# Building a Binder Around a Loop Tyrosine

The most distinctive feature of this binding site is a tyrosine in a loop, a broad aromatic ring with a polar tip. It belongs to the GTP-dependent dephospho-CoA kinase of a Thermoprotei archaeon, and the binder is a small helical protein of 91 residues. Both the structures and the binding effects described here come from computation; nobody has measured them.

Target sequence: MCIISKGEVLILTEKARSILKKPLGMLIPGSPRDVMQRISRIINVREPPKVVTVGDYVTYNCLSYGIHPSLSIVNGKTKRKPYRIDLDNVFDKILYVYNPPSMITWESCNAIREAFLMDINVLIKVHGEEDLLGIPAIYFAPLGSLVIYGQPGEGAVVIIVTEEEKNKILNIVRLMERRRLNE

Starting binder sequence: MAGPGEPTPEERALARAFNRAMKRGRERFRREMRRRRIRGERAARLRRRFKRALRRFIIYFLRLLADENLDVTEEEFSRILMRAIRELFAQ

In silico complex, binder last:
């Protein structure tokens, strides 16, 4: 079954929220420099087919340290926003989605799925919140890909996408509430 | 890098210098395209090459912030970007 059908949303439940309180992958603690050096070493060794960032801060940090994501998912609310730095020029393709807090919309999932089919670097700009979009990012990513998100004040979380990680994602999706819009 | 809080005055000054150079560079690129009456596939190719030059320029700026190398002037930013633009049109 697809993670979500057109016209539907997944809504975060307390049970799913409880599971998502823990890092979905390996927490790499430390300064941005130390974290990005470790991530660079992982990339060099594993040669992932795709590198994905979820969140503005981790995206800026990766770019600053020479890591060019295949896909970045951002909402534009970082404290670096006053610099008015236009990430559109850093990526080859820009997609726009609406994703309310505590939800995963079909259009967000579809944009992520489409981005993985492209052989160019894609930026997804989210109106709303992007934090749950790590779920479809892991689900749709090619095996061996890296998905990276920030853990504020602690470092970054790195997921190496395996069949096991995709199965964990499907279990989380089963705990979410599926709802059809416009009902 | 300064903590996760607000940008320092030095970081803001660097960003303003970068943004002014960026604005001037974009205007220079558009002016050269019009002056040379470049159209069609050649225009599309030059726009793509300019986008890649801007990408490198933005990443350079982000690295300056990360390394706390905050002494770069608007003139230096402009020199870098104007050189890249001149090279695009020298082909």

The tyrosine is the target's Y83. In the starting model, binder residues P7, E11 and A15 lie against it, joined by L65 from helix 2, while N19 hydrogen-bonds to its backbone. Further along helix 2, K51, L54, R55 and I58 meet the target's N89 to F91 stretch, and L62 sits among Y60, L63 and S64. Each step below changes the best design so far, and a change is kept only if the prediction improves.

## R55→I

Does binding survive R55→I intact? In the starting design, R55 sits on helix 2, where its side chain hydrogen-bonds to the backbone of the target's V90 and rests against that residue.

No, the prediction is far weaker, and the starting design stands. With I55 the model finds no reliable placement for the binder. Isoleucine is greasy and uncharged, so it probably cannot replace arginine's hydrogen bond.

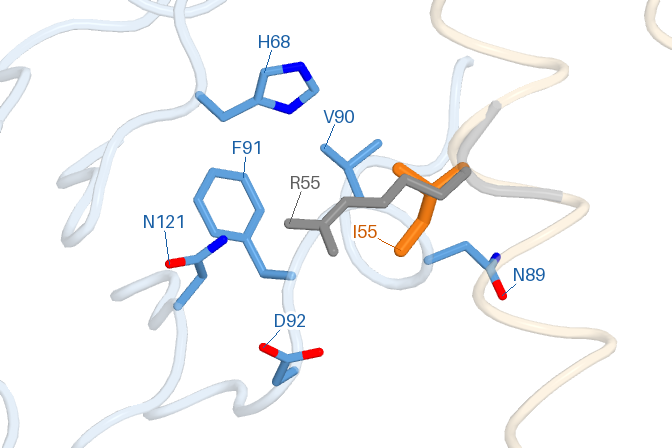
Close-up of R55→I laid onto the earlier design's pose, with the old side chain gray, the new one orange and target residues, including V90 and D92, blue. The close-ups each come from a single predicted structure, whose polar contacts are dashed; some don't hold up in repeat predictions, and the text doesn't count them.

## E11→S

Is the binder predicted to bind worse after E11→S than the best design so far? E11, on helix 1, both hydrogen-bonds to the target's Y83 and packs against it.

No, it is predicted to bind better, and S11 is carried forward. The small serine still packs on Y83, but the hydrogen bond is gone. The contacts alone don't explain why losing it should help; perhaps a charged acid is simply not well suited to a spot beside an aromatic ring.

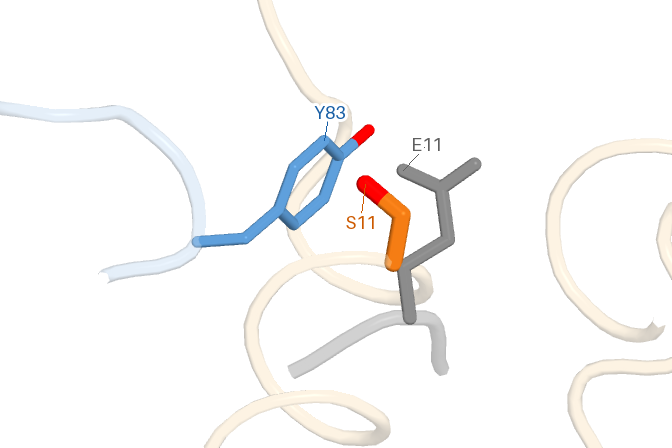
Close-up of E11→S beside the target's Y83.

## A2→S

Sorry to bother you, but is A2→S a favourable change for binding the target? A2 lies in the loop at the start of the binder and has no steady contact with the target.

Neutral: the prediction is about the same, so A2 stays. S2 does gain a hydrogen bond to the backbone of the target's G153. One extra polar contact at the chain's end seems to add little.

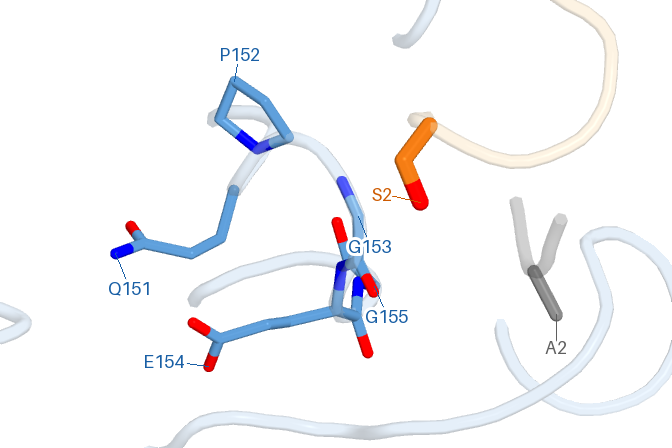
Close-up of A2→S, with the old binder laid onto the new pose and target residues Q151 to G155 drawn.

## A15→L, R55→V and L65→Q

How would you classify the combined effect of A15→L, R55→V and L65→Q on binding: increased, decreased or unchanged? A15 and L65 both pack on the target's Y83. R55 now hydrogen-bonds to the backbone of N89 and V90, packs on V90 and forms a salt bridge with the target's D92.

Decreased, and by a large margin in the prediction; none of the three is kept. No trustworthy pose emerges. The step cannot divide the blame, but V55, like the I55 that failed alone, is greasy and cannot make arginine's polar contacts.

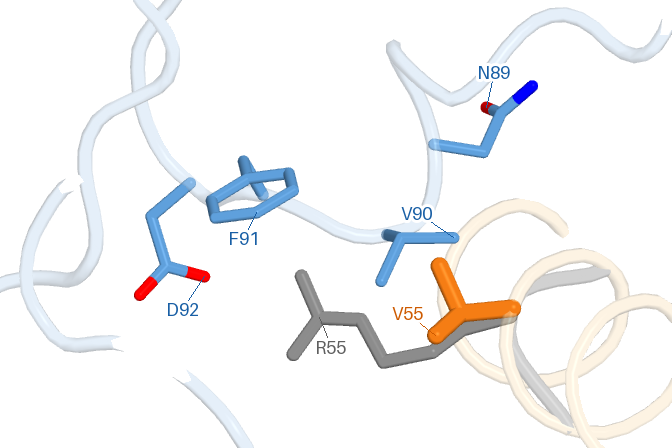
Close-up of R55→V laid onto the earlier design's pose, near the target's N89, V90, F91 and D92.

## L62→R

Does L62→R favour or disfavour binding to the target? L62, on helix 2, packs against the target's Y60, L63 and S64.

It disfavours binding, with a far worse prediction, so L62 remains. The model has no dependable pose to offer for R62. A likely reason is that a long, charged side chain is a poor replacement for a greasy one beside Y60 and L63.

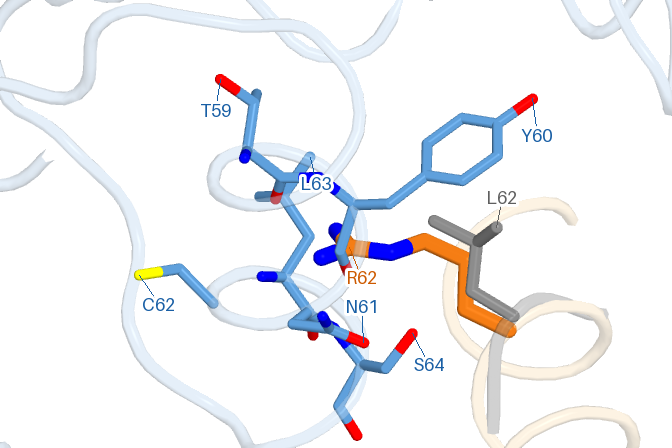
Close-up of L62→R laid onto the earlier design's pose, among target residues Y60, L63 and S64.

## L62→H

Does binding survive L62→H intact? The same leucine is replaced, this time by a smaller and less strongly charged residue than arginine.

No, predicted binding again falls far below the best design so far, which is unchanged. The binder shifts to a different pose, in which H62 packs on the target's S64 but no longer on Y60 or L63. Histidine is more polar than leucine, which probably makes it a weak partner for that greasy surface.

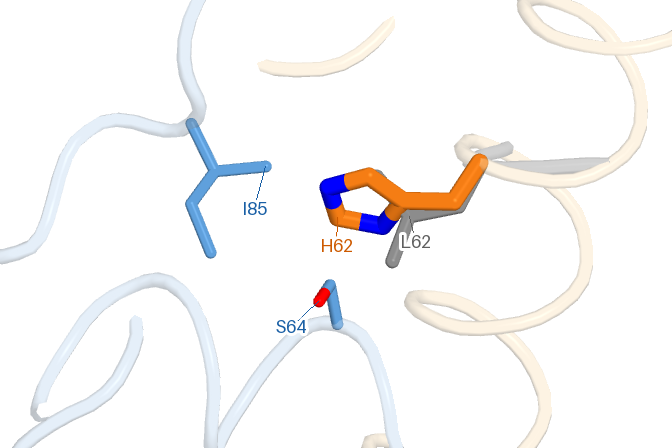
Close-up of L62→H, with the old binder laid onto the new pose and the target's S64 and I85 drawn.

## K51→D

Is the binder predicted to be worse after K51→D than the best design so far? K51, on helix 2, packs on the target's N89, and its side chain hydrogen-bonds to the backbone of F91.

Yes, far worse, so K51 stays. The modelled complex loses its confident arrangement. Aspartate is shorter than lysine and carries the opposite charge, so it probably cannot fill the same role.

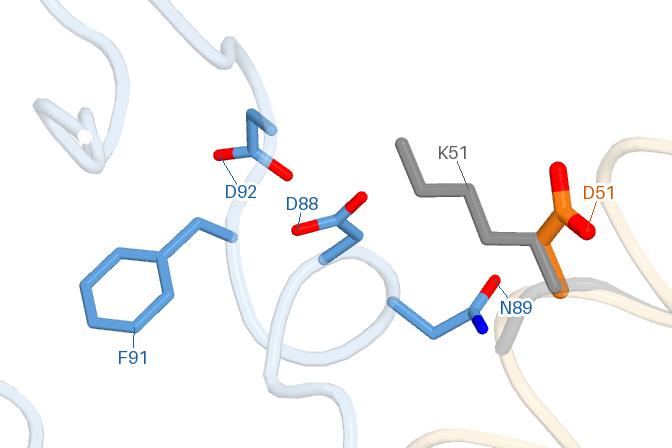
Close-up of K51→D laid onto the earlier design's pose, with the target's D88, N89, F91 and D92.

## A2→S, A15→T and R55→K

Could you say, if it's no trouble, whether A2→S, A15→T and R55→K together are favourable for binding? A2 touches nothing steadily, A15 packs on the target's Y83, and R55 holds N89, V90 and D92 as before.

Unfavourable: the prediction is worse, and all three are set aside. T15 still packs on Y83 and K55 on V90, but K55 lacks arginine's hydrogen bonds and salt bridge. Nearby, S11 loses its packing on Y83 and N19 its hydrogen bond to that residue's backbone. S2 was neutral alone; the step cannot separate T15 from K55.

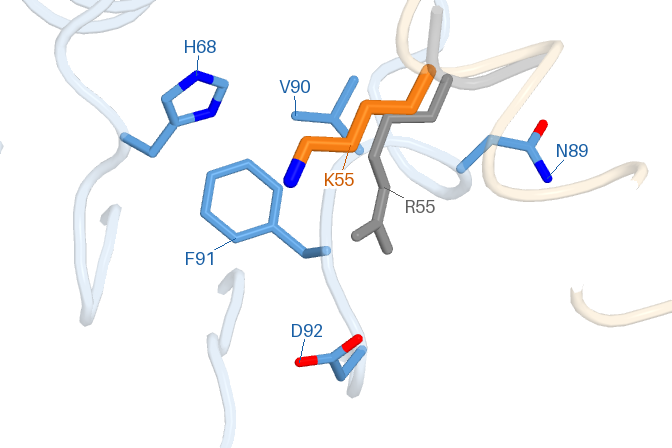
Close-up of R55→K near the target's H68, N89, V90, F91 and D92.

## L62→E, R63→Y and D67→N

Classify the effect of L62→E, R63→Y and D67→N on binding: increased, decreased or unchanged? L62 packs on the target's Y60, L63 and S64. Its neighbour R63 only grazes S64, and D67 makes slight contact with R33.

Decreased, with a far worse prediction, so the trio is dropped. No pose can be trusted. E62 is a reasonable suspect, since both other polar replacements of L62 failed alone, but the roles of Y63 and N67 remain unknown.

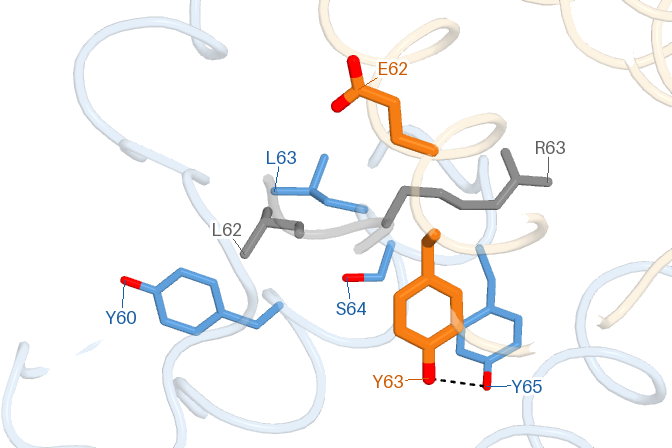
Close-up of L62→E and R63→Y, with the target's Y60, L63, S64 and Y65.

## A2→F, R63→M and L65→F

Do A2→F, R63→M and L65→F, taken together, favour or disfavour binding? A2 is free of steady contacts, R63 brushes S64, and L65 packs on the target's Y83.

They disfavour it: the prediction is worse, and the best design so far is kept. Yet contacts increase. F2 packs on several target residues, including P32, M36 and Y57; M63 packs on S64; and F65 reaches both P82 and Y83. S11, however, loses its packing on Y83. The added contacts don't explain the decline, and no single substitution can be blamed.

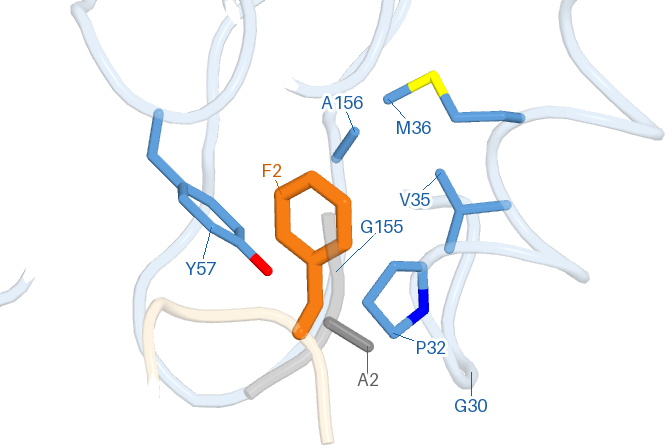
Close-up of A2→F near the target's P32, V35, M36 and Y57.

## R55→E

Does binding survive R55→E intact? R55 still pairs with the target's D92, packs on V90 and hydrogen-bonds to the backbone of N89 and V90.

No, it is predicted to be far weaker, and R55 is retained. The binder takes up a different pose, with E55 against the target's I11 and M103 and close to E177, another negative charge. Reversing the charge probably turns the attraction to D92 into repulsion.

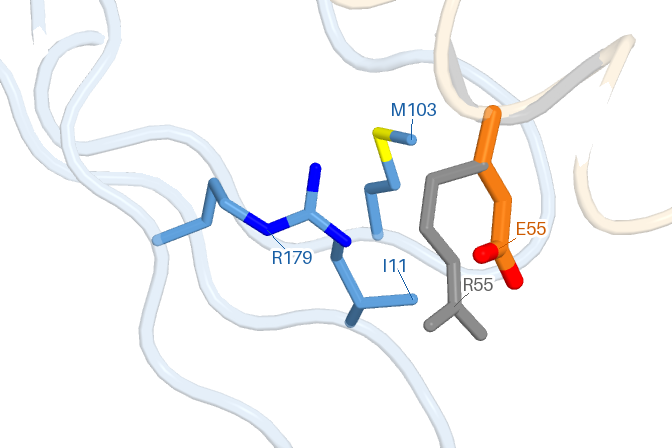
Close-up of R55→E, with the old binder laid onto the new pose and the target's I11, M103 and R179 drawn.

## R37→G, R55→K and I59→L

Is the binder predicted to bind worse after R37→G, R55→K and I59→L than the best design so far? R37 is in a loop without steady target contacts, R55 makes its usual polar contacts, and I59 just grazes the target's L63.

No, it is predicted to bind better, and all three are carried forward. K55 keeps the packing on V90 but not the hydrogen bonds or salt bridge. L59 now packs on L63 and H68, while L62 loses its contact with Y60. G37 still touches nothing. The new greasy packing at 59 may contribute, but the step doesn't isolate it.

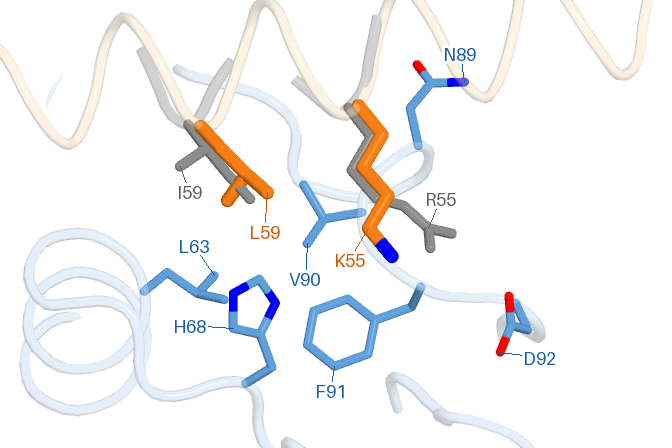
Close-up of R55→K and I59→L, with the target's L63, H68, V90 and D92 among the residues drawn.

## S11→P

Might I ask whether S11→P is a favourable change for binding the target? S11 is the small helix 1 residue that packs on Y83.

Unfavourable, and strongly so in the prediction; S11 stays. P11 makes only slight contact with Y83, and P7 loses its packing there too. R12 gains packing on the target's P82. The likely cost is the weakened cover over the tyrosine.

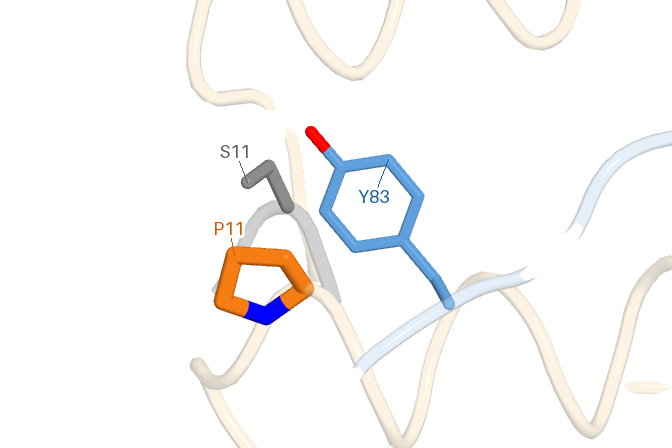
Close-up of S11→P beside the target's Y83.

## A66→P

How does A66→P affect binding: is it increased, decreased or unchanged? A66, late in helix 2, packs on the target's S64 and Y65.

Increased, according to the prediction, and P66 joins the best design so far. It keeps the packing on S64 and Y65, and its backbone now hydrogen-bonds to the target's R33. That added contact, made without losing the old ones, may explain the gain.

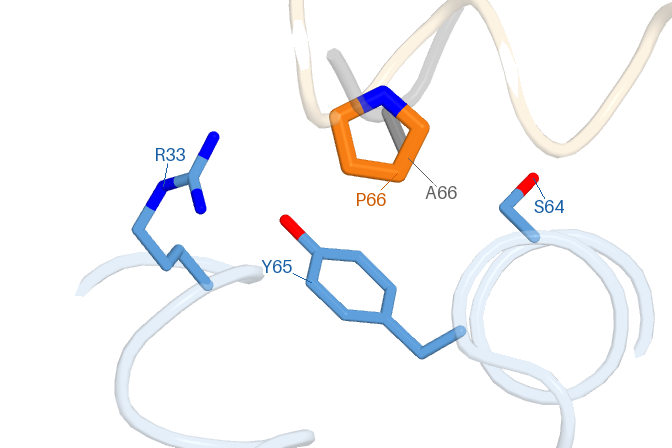
Close-up of A66→P near the target's R33, S64 and Y65.

## R30→E

Does R30→E favour or disfavour binding to the target? R30 is on helix 1 and has no steady contact with the target.

It does neither: predicted binding is about the same, and R30 stays. E30 touches nothing either, so even a reversed charge seems to matter little here.

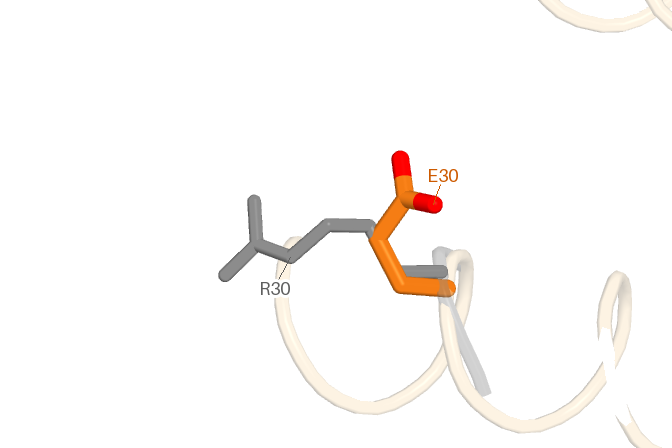
Close-up of R30→E, where no target residue is close enough to be drawn.

## A15→T

Does binding survive A15→T intact when the substitution is made alone? A15 packs on the target's Y83, one helical turn from S11.

No, it is predicted to weaken, and A15 is kept. T15 packs on I85 instead of Y83, and N19 loses its hydrogen bond to the Y83 backbone. Threonine is bulkier and more polar than alanine, and probably fits less well against the ring.

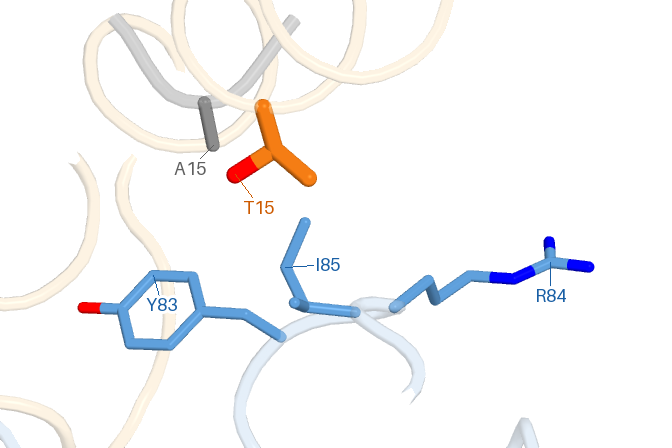
Close-up of A15→T near the target's Y83, R84 and I85.

## A2→S, R12→E and R30→E

Is the binder predicted to be worse after A2→S, R12→E and R30→E than the best design so far? None of the three original residues has a steady target contact.

No, it is predicted to bind about as well, so nothing changes. E12 just brushes the target's Y83, while S2 and E30 touch nothing steadily. With so little contact gained or lost, a flat result is unsurprising.

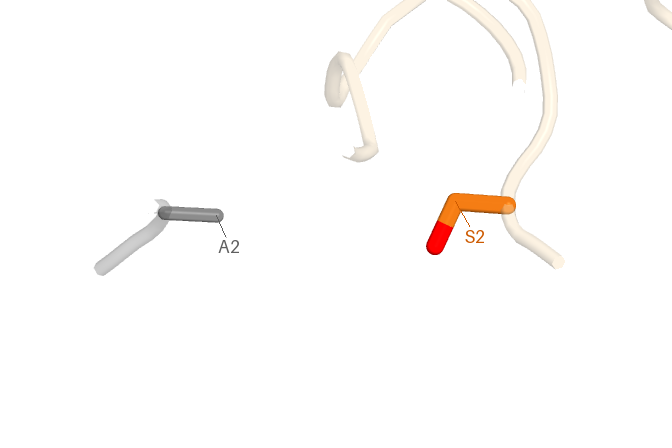
Close-up of A2→S, with the old binder laid onto the new pose and no target residue close enough to be drawn.

## The Best Design Overall

The best design carries E11→S, R37→G, R55→K, I59→L and A66→P, and is predicted to bind far better than the starting one.

Final binder sequence: MAGPGEPTPESRALARAFNRAMKRGRERFRREMRRRGIRGERAARLRRRFKRALKRFILYFLRLLPDENLDVTEEEFSRILMRAIRELFAQ

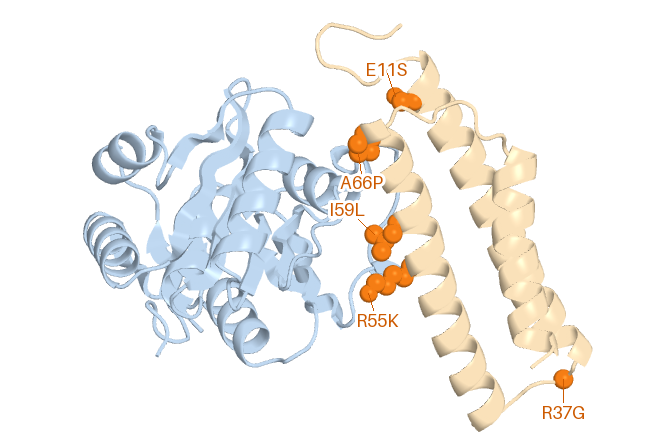
The whole final complex, with the target pale blue, the binder pale orange and the side chains that differ from the start shown as orange spheres.

## What This Target Wants From a Binder

The predictions favor a close, modest cover over the target's Y83. Position 11 does best with small serine, not glutamate or proline, and position 15 prefers alanine to threonine. P7, L65 and N19 complete this patch in the final model, though none was tested alone.

On helix 2, position 62 needs a greasy leucine: arginine and histidine each fail there alone, and glutamate fails in company. Leucine at 59 and proline at 66 extend the contact, although leucine's own share is unproven.

Near N89 to D92, the predictions favor long, positively charged side chains. Lysine suits position 51, where aspartate fails. Position 55 accepts arginine or lysine, but lysine appears in one worse combination and one better one, so which is preferable remains open. Avoid glutamate or isoleucine there; valine is doubtful too.

Positions 2 and 30 offer little leverage: serine at 2 and glutamate at 30 leave the prediction flat. More contact is not automatically better, as the phenylalanine combination shows.